# Designing an antibody Fv against ribosomal protein S30

The site on the 30S ribosomal protein S30 from Nonlabens poses a mixed chemical problem. Its strands display phenylalanines among arginines and acidic residues, beside a proline-rich loop with exposed backbone groups. A binder must cover the nonpolar surfaces while accommodating charges that are costly to remove from water. The structures and binding outcomes described here all come from computational prediction, and none has been measured.

Target sequence: MEVVFNYQHVTGSTELEAYTKEKLQTIFDRYDWVTRADVFFRLENTSSRETGMIANIRLSAPGPRLFAEESHDTFKESVAKAVDQLKTQCEKRKASLIDHA

Starting antibody Fv: VH: EVQLQESGPSLVKPSQTLSLTCSVTGDSITSGEWSWIRKFPGNKLEYMGYIIGLGLTYYHPSLKSRISITRDTSKNQHYLQLSSVTTEDTATYYCANIQNGYWGEGTLVTVSA VL: DIVLTQSPATLSVTPGDSVSLSCRASQSVYFFLHWYQQKSHESPRLLIKYVSESVSGIPSRFSGSGSGTDFTLSINSVETEDFGMYFCQQDITSFDTFGGGTKLEIK

In silico complex, binder last:
Amino acid sequence: MEVVFNYQHVTGSTELEAYTKEKLQTIFDRYDWVTRADVFFRLENTSSRETGMIANIRLSAPGPRLFAEESHDTFKESVAKAVDQLKTQCEKRKASLIDHA
Amino acid sequence: EVQLQESGPSLVKPSQTLSLTCSVTGDSITSGEWSWIRKFPGNKLEYMGYIIGLGLTYYHPSLKSRISITRDTSKNQHYLQLSSVTTEDTATYYCANIQNGYWGEGTLVTVSA
Amino acid sequence: DIVLTQSPATLSVTPGDSVSLSCRASQSVYFFLHWYQQKSHESPRLLIKYVSESVSGIPSRFSGSGSGTDFTLSINSVETEDFGMYFCQQDITSFDTFGGGTKLEIK
């Protein structure tokens, strides 16, 4: 599984990348048809709603790609919530893949 | 160095099946997304679909009834079949792995009576 | 479907000019917007990925900017080898779509 990181005007962190890979591993372990994750970190210029630490995660999989965006007080929380969204989407996709035969 | 090369007939009659081969060297088609894209006269590009390492495919809905993408991993090739062609299918056809930036040179296919 | 609208359709310039090419998406594509160059009789060449990320082997005069729905490819000091077609492409969720293209031609 490939995980690719992109930082949009924010400083990268090896700790954040390690945390993100750990959370994504729970997806890769369950859904072996997910081939790649593209992870983007940025700060949103919001009017004091949710501090704007945004994680965007796209999963490459058969069919339309899966995508989640979360914005929270820390990037780690945003990653955790985005991964939760993606798990729900992966379960739906799993059912659809069974119907391809 | 990764190279992709399209091959197949350059002229196809209406109602027939267009069949193209993409030969890949320098990388294995058992991993990644392997795609077909076409460019119409007038420079419009259309993403047609792809096949992945598990053999699963994904097709543009407008083509879903007519398109088939398959592969032969022992030859490191993937294939496009487009049935019931019309003159509107005249285009330059490319095979690609877009995520890694690999494109074939393209092959012009003309559909004409 | 997500529609990518490129403007202008044609841009006539003299070598040495600096130019900006526009791409607008019908809905947010976040950072999943890429730029390609295609010269006559060549295959598309990736110039910029993920809005603004440079690609190895591409001259530094090419740069990208934008967010959400509005994106720009900038060419600082156009050279004679830069004339050709420029496409934006999105791949956020479904059907990697291309814009209609901008033709960059000599004035």

Numbering runs sequentially along each chain and follows no antibody convention. Binder residues are labelled heavy or light, and all others belong to the target.

## 1. Heavy L56F

Heavy Leu56, in CDR-H2, rests against Pro62 of the target loop. With phenylalanine in its place, the variant is predicted to bind better and becomes the working design. The ring keeps the proline contact, and light Asp91 gains a backbone hydrogen bond to Arg65. A broad aromatic face probably covers proline more effectively than leucine does.

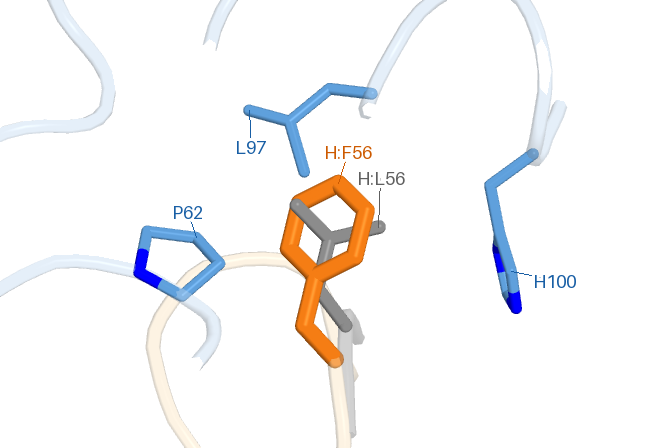
Heavy L56F beside Pro62, Leu97 and His100, with the old side chain gray, the new one orange and target residues blue. Here and below, any dashes link polar atoms that lie close in one sampled model; some don't hold up in repeat predictions, and the text doesn't count them.

## 2. Heavy Y50F and N100M, light S94P

Heavy Tyr50 hydrogen-bonds to the Gly63 backbone, while heavy Asn100 and light Ser94 only graze Arg36 and Arg65, respectively. Replacing all three greatly reduces predicted binding, and the variant is dropped. No reliable complex emerges, so contacts cannot identify the cause, although proline might distort CDR-L3.

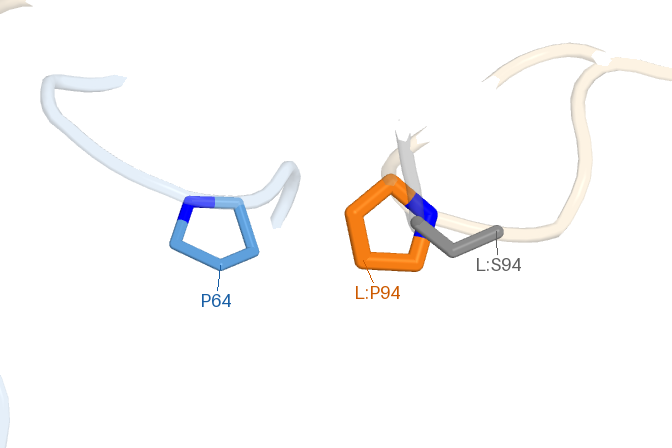
Light S94P near target Pro64.

## 3. Heavy Y50F, light S94D

Heavy Y50F again removes the hydroxyl that bonds to Gly63, now with aspartate replacing light Ser94 at the edge of Arg65. This pair outperforms the working design in silico and is kept. Heavy Phe50 lies against Pro62, light Asp94 makes a backbone hydrogen bond to Arg65, and CDR-H2 gains contacts with Asp32 and Trp33. Either replacement could be responsible, but heavy Y50F alone seems unlikely to explain the preceding loss.

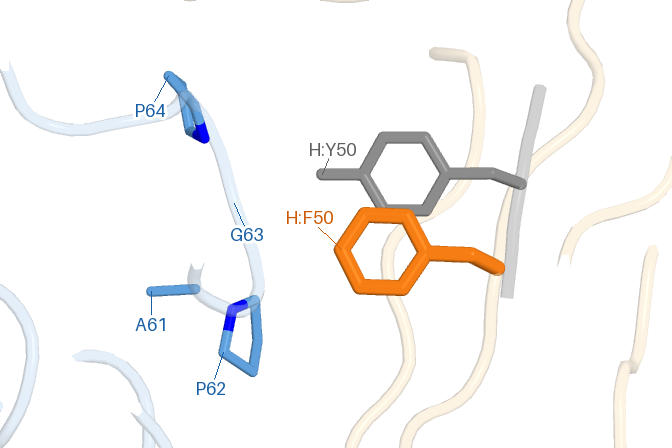
Heavy Y50F with the target loop from Ala61 to Pro64.

## 4. Light F32D

Light Phe32, in CDR-L1, nestles among Phe40, Arg58 and Phe67. Aspartate here gives a far poorer predicted binder, which is set aside. The model cannot place it with confidence, suggesting that possible attraction to Arg58 is no substitute for a ring covering the target's phenylalanines.

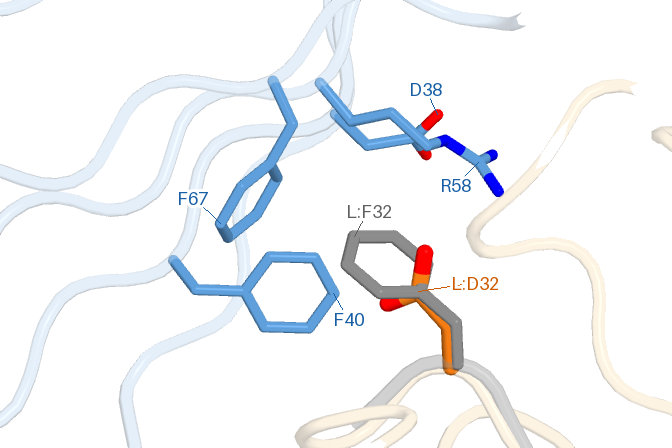
Light F32D, superimposed on the earlier complex, with target Phe40, Arg58 and Phe67.

## 5. Heavy N100R

Arginine replaces heavy Asn100, a CDR-H3 residue that scarcely reaches Glu2 and Arg36. Predicted binding is improved, and the replacement is carried forward. Heavy Arg100 forms a salt bridge with Glu2, probably because it supplies both the length and the charge that asparagine lacks.

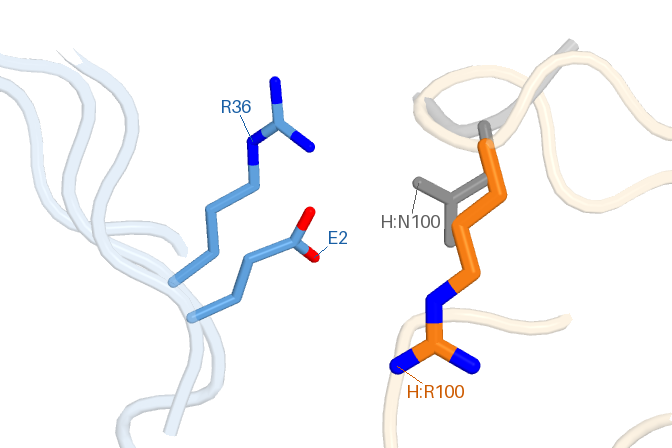
Heavy N100R with target Glu2 and Arg36.

## 6. Light D91W

Light Asp91, in CDR-L3, has a salt bridge to Arg58 and backbone hydrogen bonds to Arg58 and Arg65. The tryptophan variant is predicted to bind worse, so aspartate stays. Tryptophan lies against Arg58 and keeps that backbone bond, and light Ile92 adds another, but the salt bridge and the bond to Arg65 disappear. Charge pairing appears more valuable here than added surface.

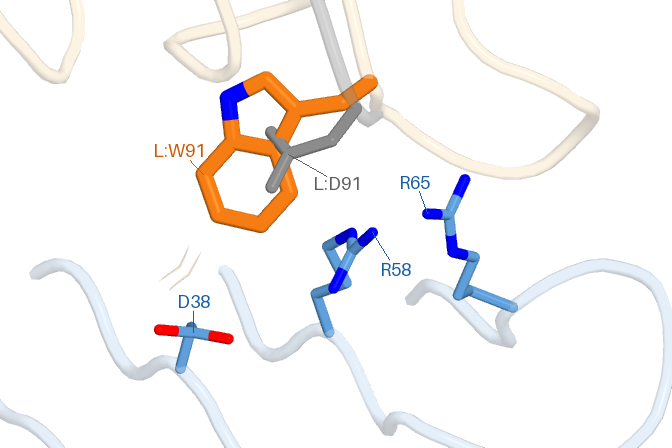
Light D91W among target Asp38, Arg58 and Arg65.

## 7. Heavy I52Y

Heavy Ile52, in CDR-H2, touches Trp33, Thr35 and Pro62. Tyrosine at this position underperforms in silico and is not adopted. It hydrogen-bonds to Thr35 and the backbones of Trp33 and Ser60, yet heavy Phe50, Leu54 and Phe56 lose their respective contacts with Pro62, Asp32 and Trp33. The larger side chain may win its bonds by displacing its neighbours.

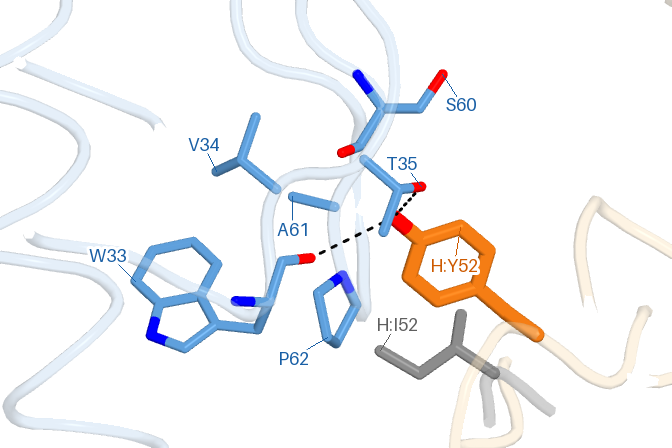
Heavy I52Y with target Trp33, Thr35, Ser60 and Pro62.

## 8. Light Y30R

Light Tyr30, in CDR-L1, leans on Phe67. Exchanging it for arginine yields a better predicted binder, which becomes the working design. Light Arg30 forms a salt bridge with Glu69, which apparently outweighs both its closeness to the positive Arg42 and the loss of contact between light Phe31 and that residue.

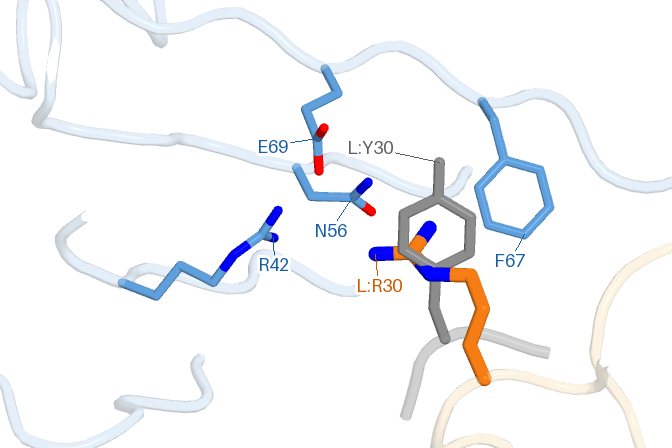
Light Y30R with target Arg42, Phe67 and Glu69.

## 9. Heavy Q99E

Heavy Gln99, in CDR-H3, lies along Arg36, makes a backbone hydrogen bond to it and also bonds to Ser60. With glutamate, predicted binding is essentially unchanged, and the working design stands. Those contacts persist and a salt bridge to Arg65 appears, but the new charge sits near Asp38, which loses its hydrogen bond to light Tyr50. Gain and cost plausibly cancel.

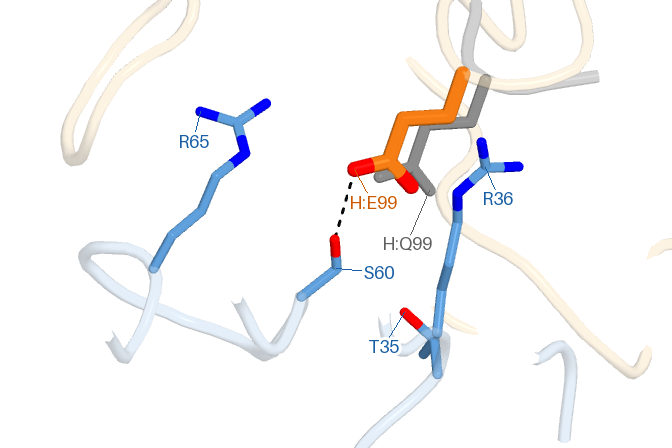
Heavy Q99E with target Arg36, Ser60 and Arg65.

## 10. Heavy E33R and Q99E, light I92F

Heavy Q99E returns beside Arg36 and Ser60, along with a charge reversal at heavy Glu33, which hydrogen-bonds to Thr35 from CDR-H1. Phenylalanine also replaces light Ile92, which only brushes Arg58, Arg65 and Phe67. The variant is predicted to bind better, and all three replacements are retained.

Heavy Arg33 bonds to the Ala61 backbone, heavy Glu99 pairs with Arg65, and light Phe92 meets Phe67. The glutamate may ease repulsion between heavy Arg33 and the nearby target Arg65. Since heavy Q99E alone is neutral, the gain presumably needs at least one of its companions.

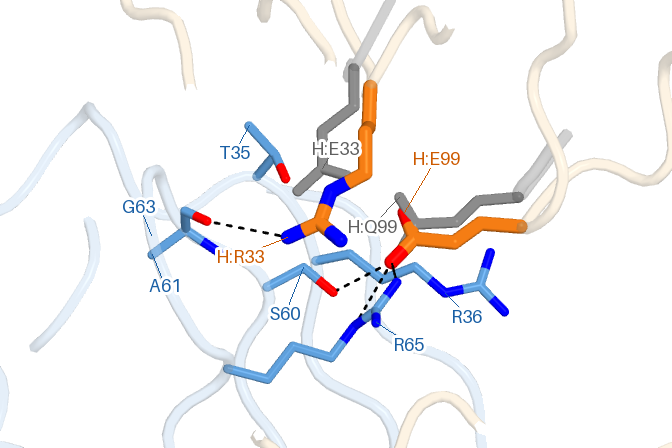
Heavy Q99E and E33R with target Thr35, Arg36, Ser60, Ala61 and Arg65.

## 11. Heavy R33K and F56A, light D96F

Heavy Arg33 bonds to Ala61, heavy Phe56 covers Trp33, Pro62 and Leu97, and light Asp96 forms a salt bridge with Arg65. When all three change, predicted binding falls sharply and the variant is discarded. It has no dependable modelled arrangement. Removing an aromatic contact and a charge pair together is a plausible cause, though their shares cannot be separated.

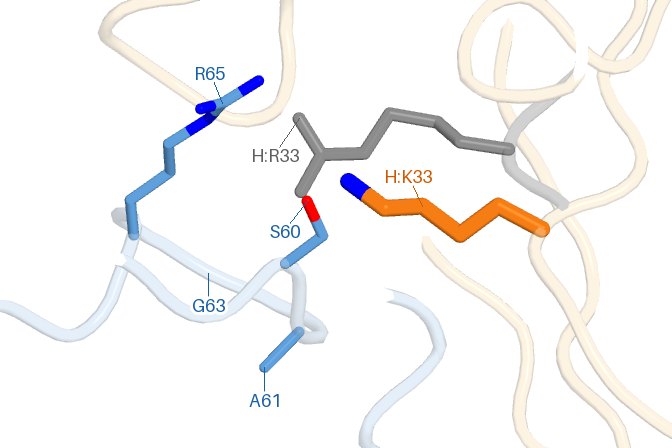
Heavy R33K near target Ala61, Gly63 and Arg65.

## 12. Heavy F50I and Y58F, light Y50E

These replacements alter heavy Phe50 on Pro62, heavy Tyr58 on Gly63 and Pro64, and light Tyr50 on Phe40. The combination is a poorer predicted binder and is not kept. Heavy Ile50 hardly reaches Pro62, whereas heavy Phe58 and light Glu50 preserve their predecessors' contacts. Hydrogen bonds to Asn6 and Arg65 are lost elsewhere. Reduced cover of Pro62 may contribute, as may a carboxylate placed against Phe40.

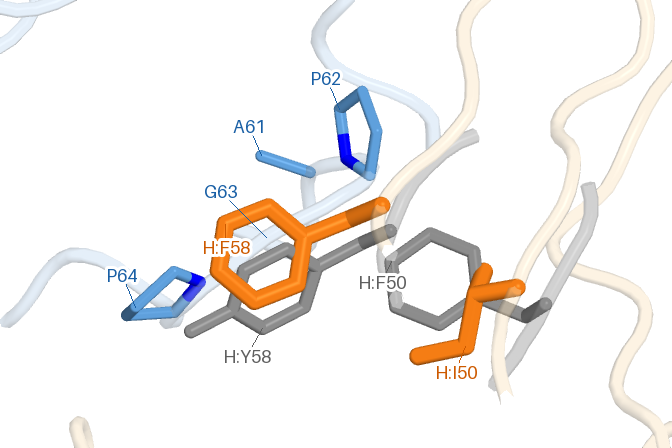
Heavy Y58F and F50I along the target loop from Ala61 to Pro64.

## 13. Light F32N

Neutral asparagine replaces light Phe32 amid Phe40, Arg58 and Phe67. The variant is predicted to bind much worse, so phenylalanine remains. Light Asn32 retains only a marginal contact with Arg58, and new contacts by light Tyr50 and Thr93 do not compensate. Taken with light F32D, this points to loss of the large nonpolar ring as the likely common cause.

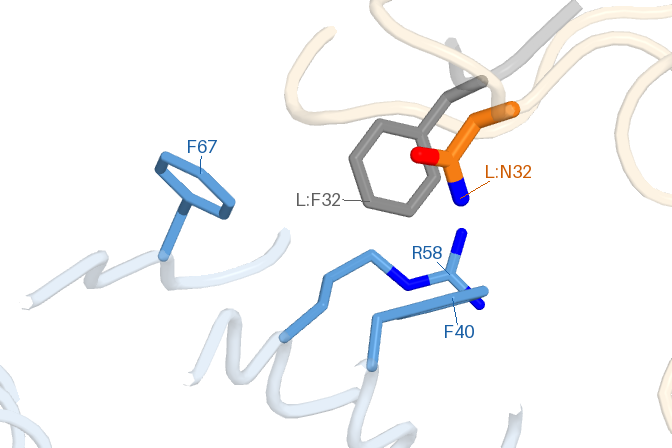
Light F32N with target Phe40, Arg58 and Phe67.

## 14. Heavy Y58T, light Y50N

Smaller polar residues replace heavy Tyr58, on Gly63 and Pro64, and light Tyr50, on Phe40. The variant performs about equally in silico and is not carried forward. Heavy Thr58 gives up Pro64 but hydrogen-bonds to the Gly63 backbone, while light Asn50 still touches Phe40. Neither ring seems essential, although opposing effects could be hidden in the pair.

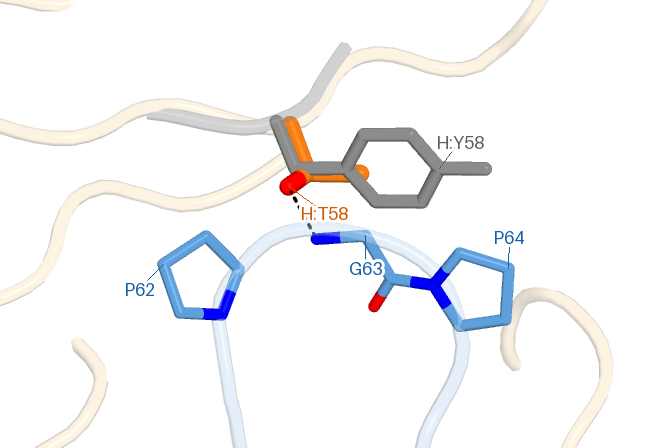
Heavy Y58T beside target Pro62, Gly63 and Pro64.

## 15. Heavy R33K, light Y50G

Lysine replaces heavy Arg33, the partner of the Ala61 backbone, and glycine removes the light Tyr50 side chain from Phe40. Predicted binding is reduced, leaving the working design in place. Heavy Lys33 loses the hydrogen bond but remains near the like charge of Arg65, and light Gly50 no longer reaches Phe40. Either loss could account for the result.

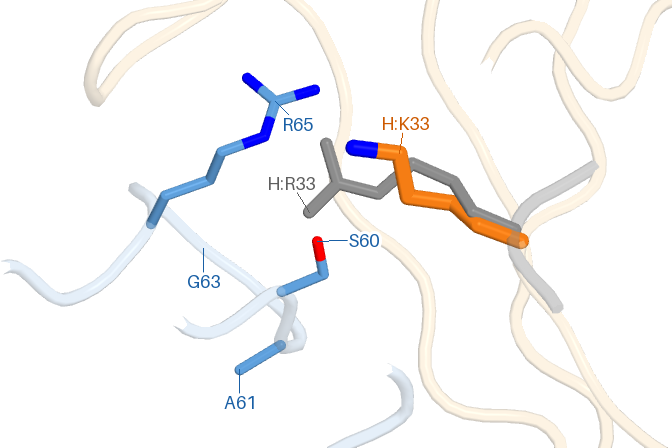
Heavy R33K with target Ser60, Ala61 and Arg65.

## 16. Heavy R33W, light D91K

Tryptophan takes the place of heavy Arg33 at Ala61, while lysine reverses the charge of light Asp91, the salt-bridge partner of Arg58. This variant underperforms severely in silico and is rejected. Its placement is too uncertain for contacts to be read. Repulsion from Arg58 would fit the result for light D91W, but the bulky tryptophan may also interfere.

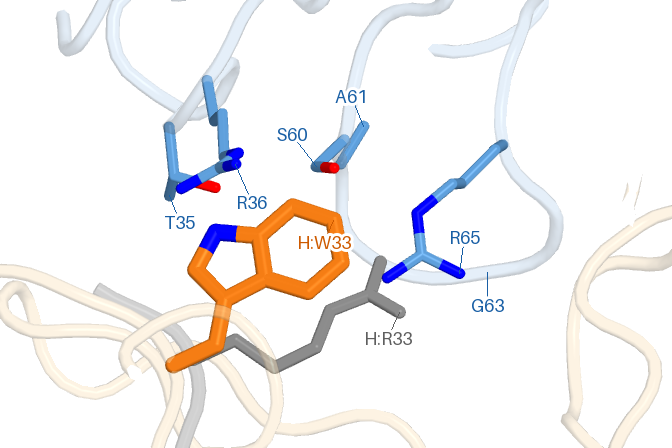
Heavy R33W, superimposed on the earlier complex, with target Thr35, Ala61 and Arg65.

## 17. Heavy Y58F

Heavy Tyr58, lying over Gly63 and Pro64, loses only its hydroxyl. Predicted binding stays about the same, and tyrosine is retained. Phenylalanine makes the same contacts, so the hydroxyl appears dispensable. The decline in variant 12 therefore more likely stems from heavy F50I, light Y50E or both.

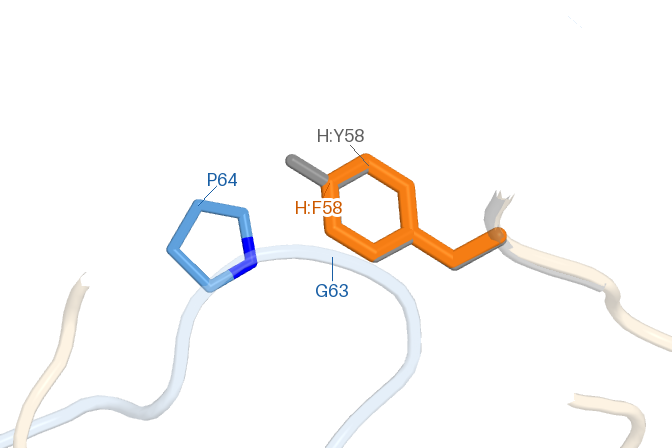
Heavy Y58F beside target Gly63 and Pro64.

## The resulting design and the preferences of the site

The best design is variant 10, which is predicted to bind far better than the starting Fv and has a confidently modelled interface. It carries heavy E33R, Y50F, L56F, Q99E and N100R, with light Y30R, I92F and S94D.

Final sequences: VH: EVQLQESGPSLVKPSQTLSLTCSVTGDSITSGRWSWIRKFPGNKLEYMGFIIGLGFTYYHPSLKSRISITRDTSKNQHYLQLSSVTTEDTATYYCANIERGYWGEGTLVTVSA VL: DIVLTQSPATLSVTPGDSVSLSCRASQSVRFFLHWYQQKSHESPRLLIKYVSESVSGIPSRFSGSGSGTDFTLSINSVETEDFGMYFCQQDFTDFDTFGGGTKLEIK

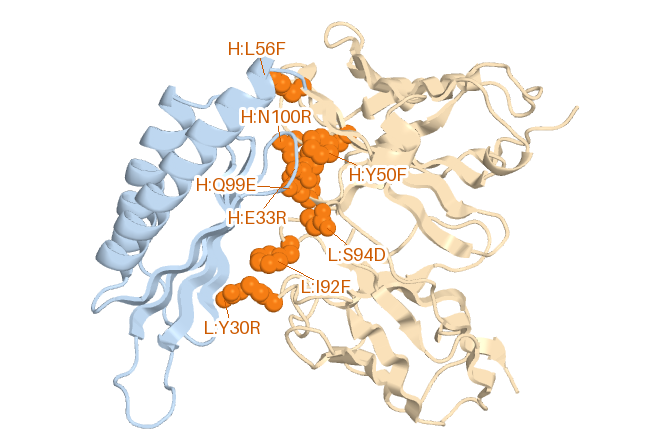
The whole final complex, with the target pale blue, the binder pale orange and side chains that differ from the start as orange spheres.

The predictions favor nonpolar cover for two patches. On the strands, Phe40 and Phe67 call for a ring at light position 32, flanked by light Phe31 and Phe92. Around Trp33 and Pro62, the preferred arrangement has phenylalanine at heavy 56 and compact isoleucine at heavy 52, with less direct support for phenylalanine at heavy 50.

Around these patches, the models favor complementary charges: arginine at heavy 100 for Glu2, arginine at light 30 for Glu69, and aspartate at light 91 for Arg58. Light Asp96 and heavy Glu99 pair with Arg65, and heavy Arg33 bonds to the loop backbone, though no variant shows an individual benefit for these three. Heavy 58 and light 50 appear more tolerant, provided a side chain maintains contact.

The changes to avoid are small polar residues at light 32, loss of the acid at light 91 and extra bulk at heavy 52. In these predictions, a new hydrogen bond or salt bridge may bring no gain when it disturbs neighbouring contacts.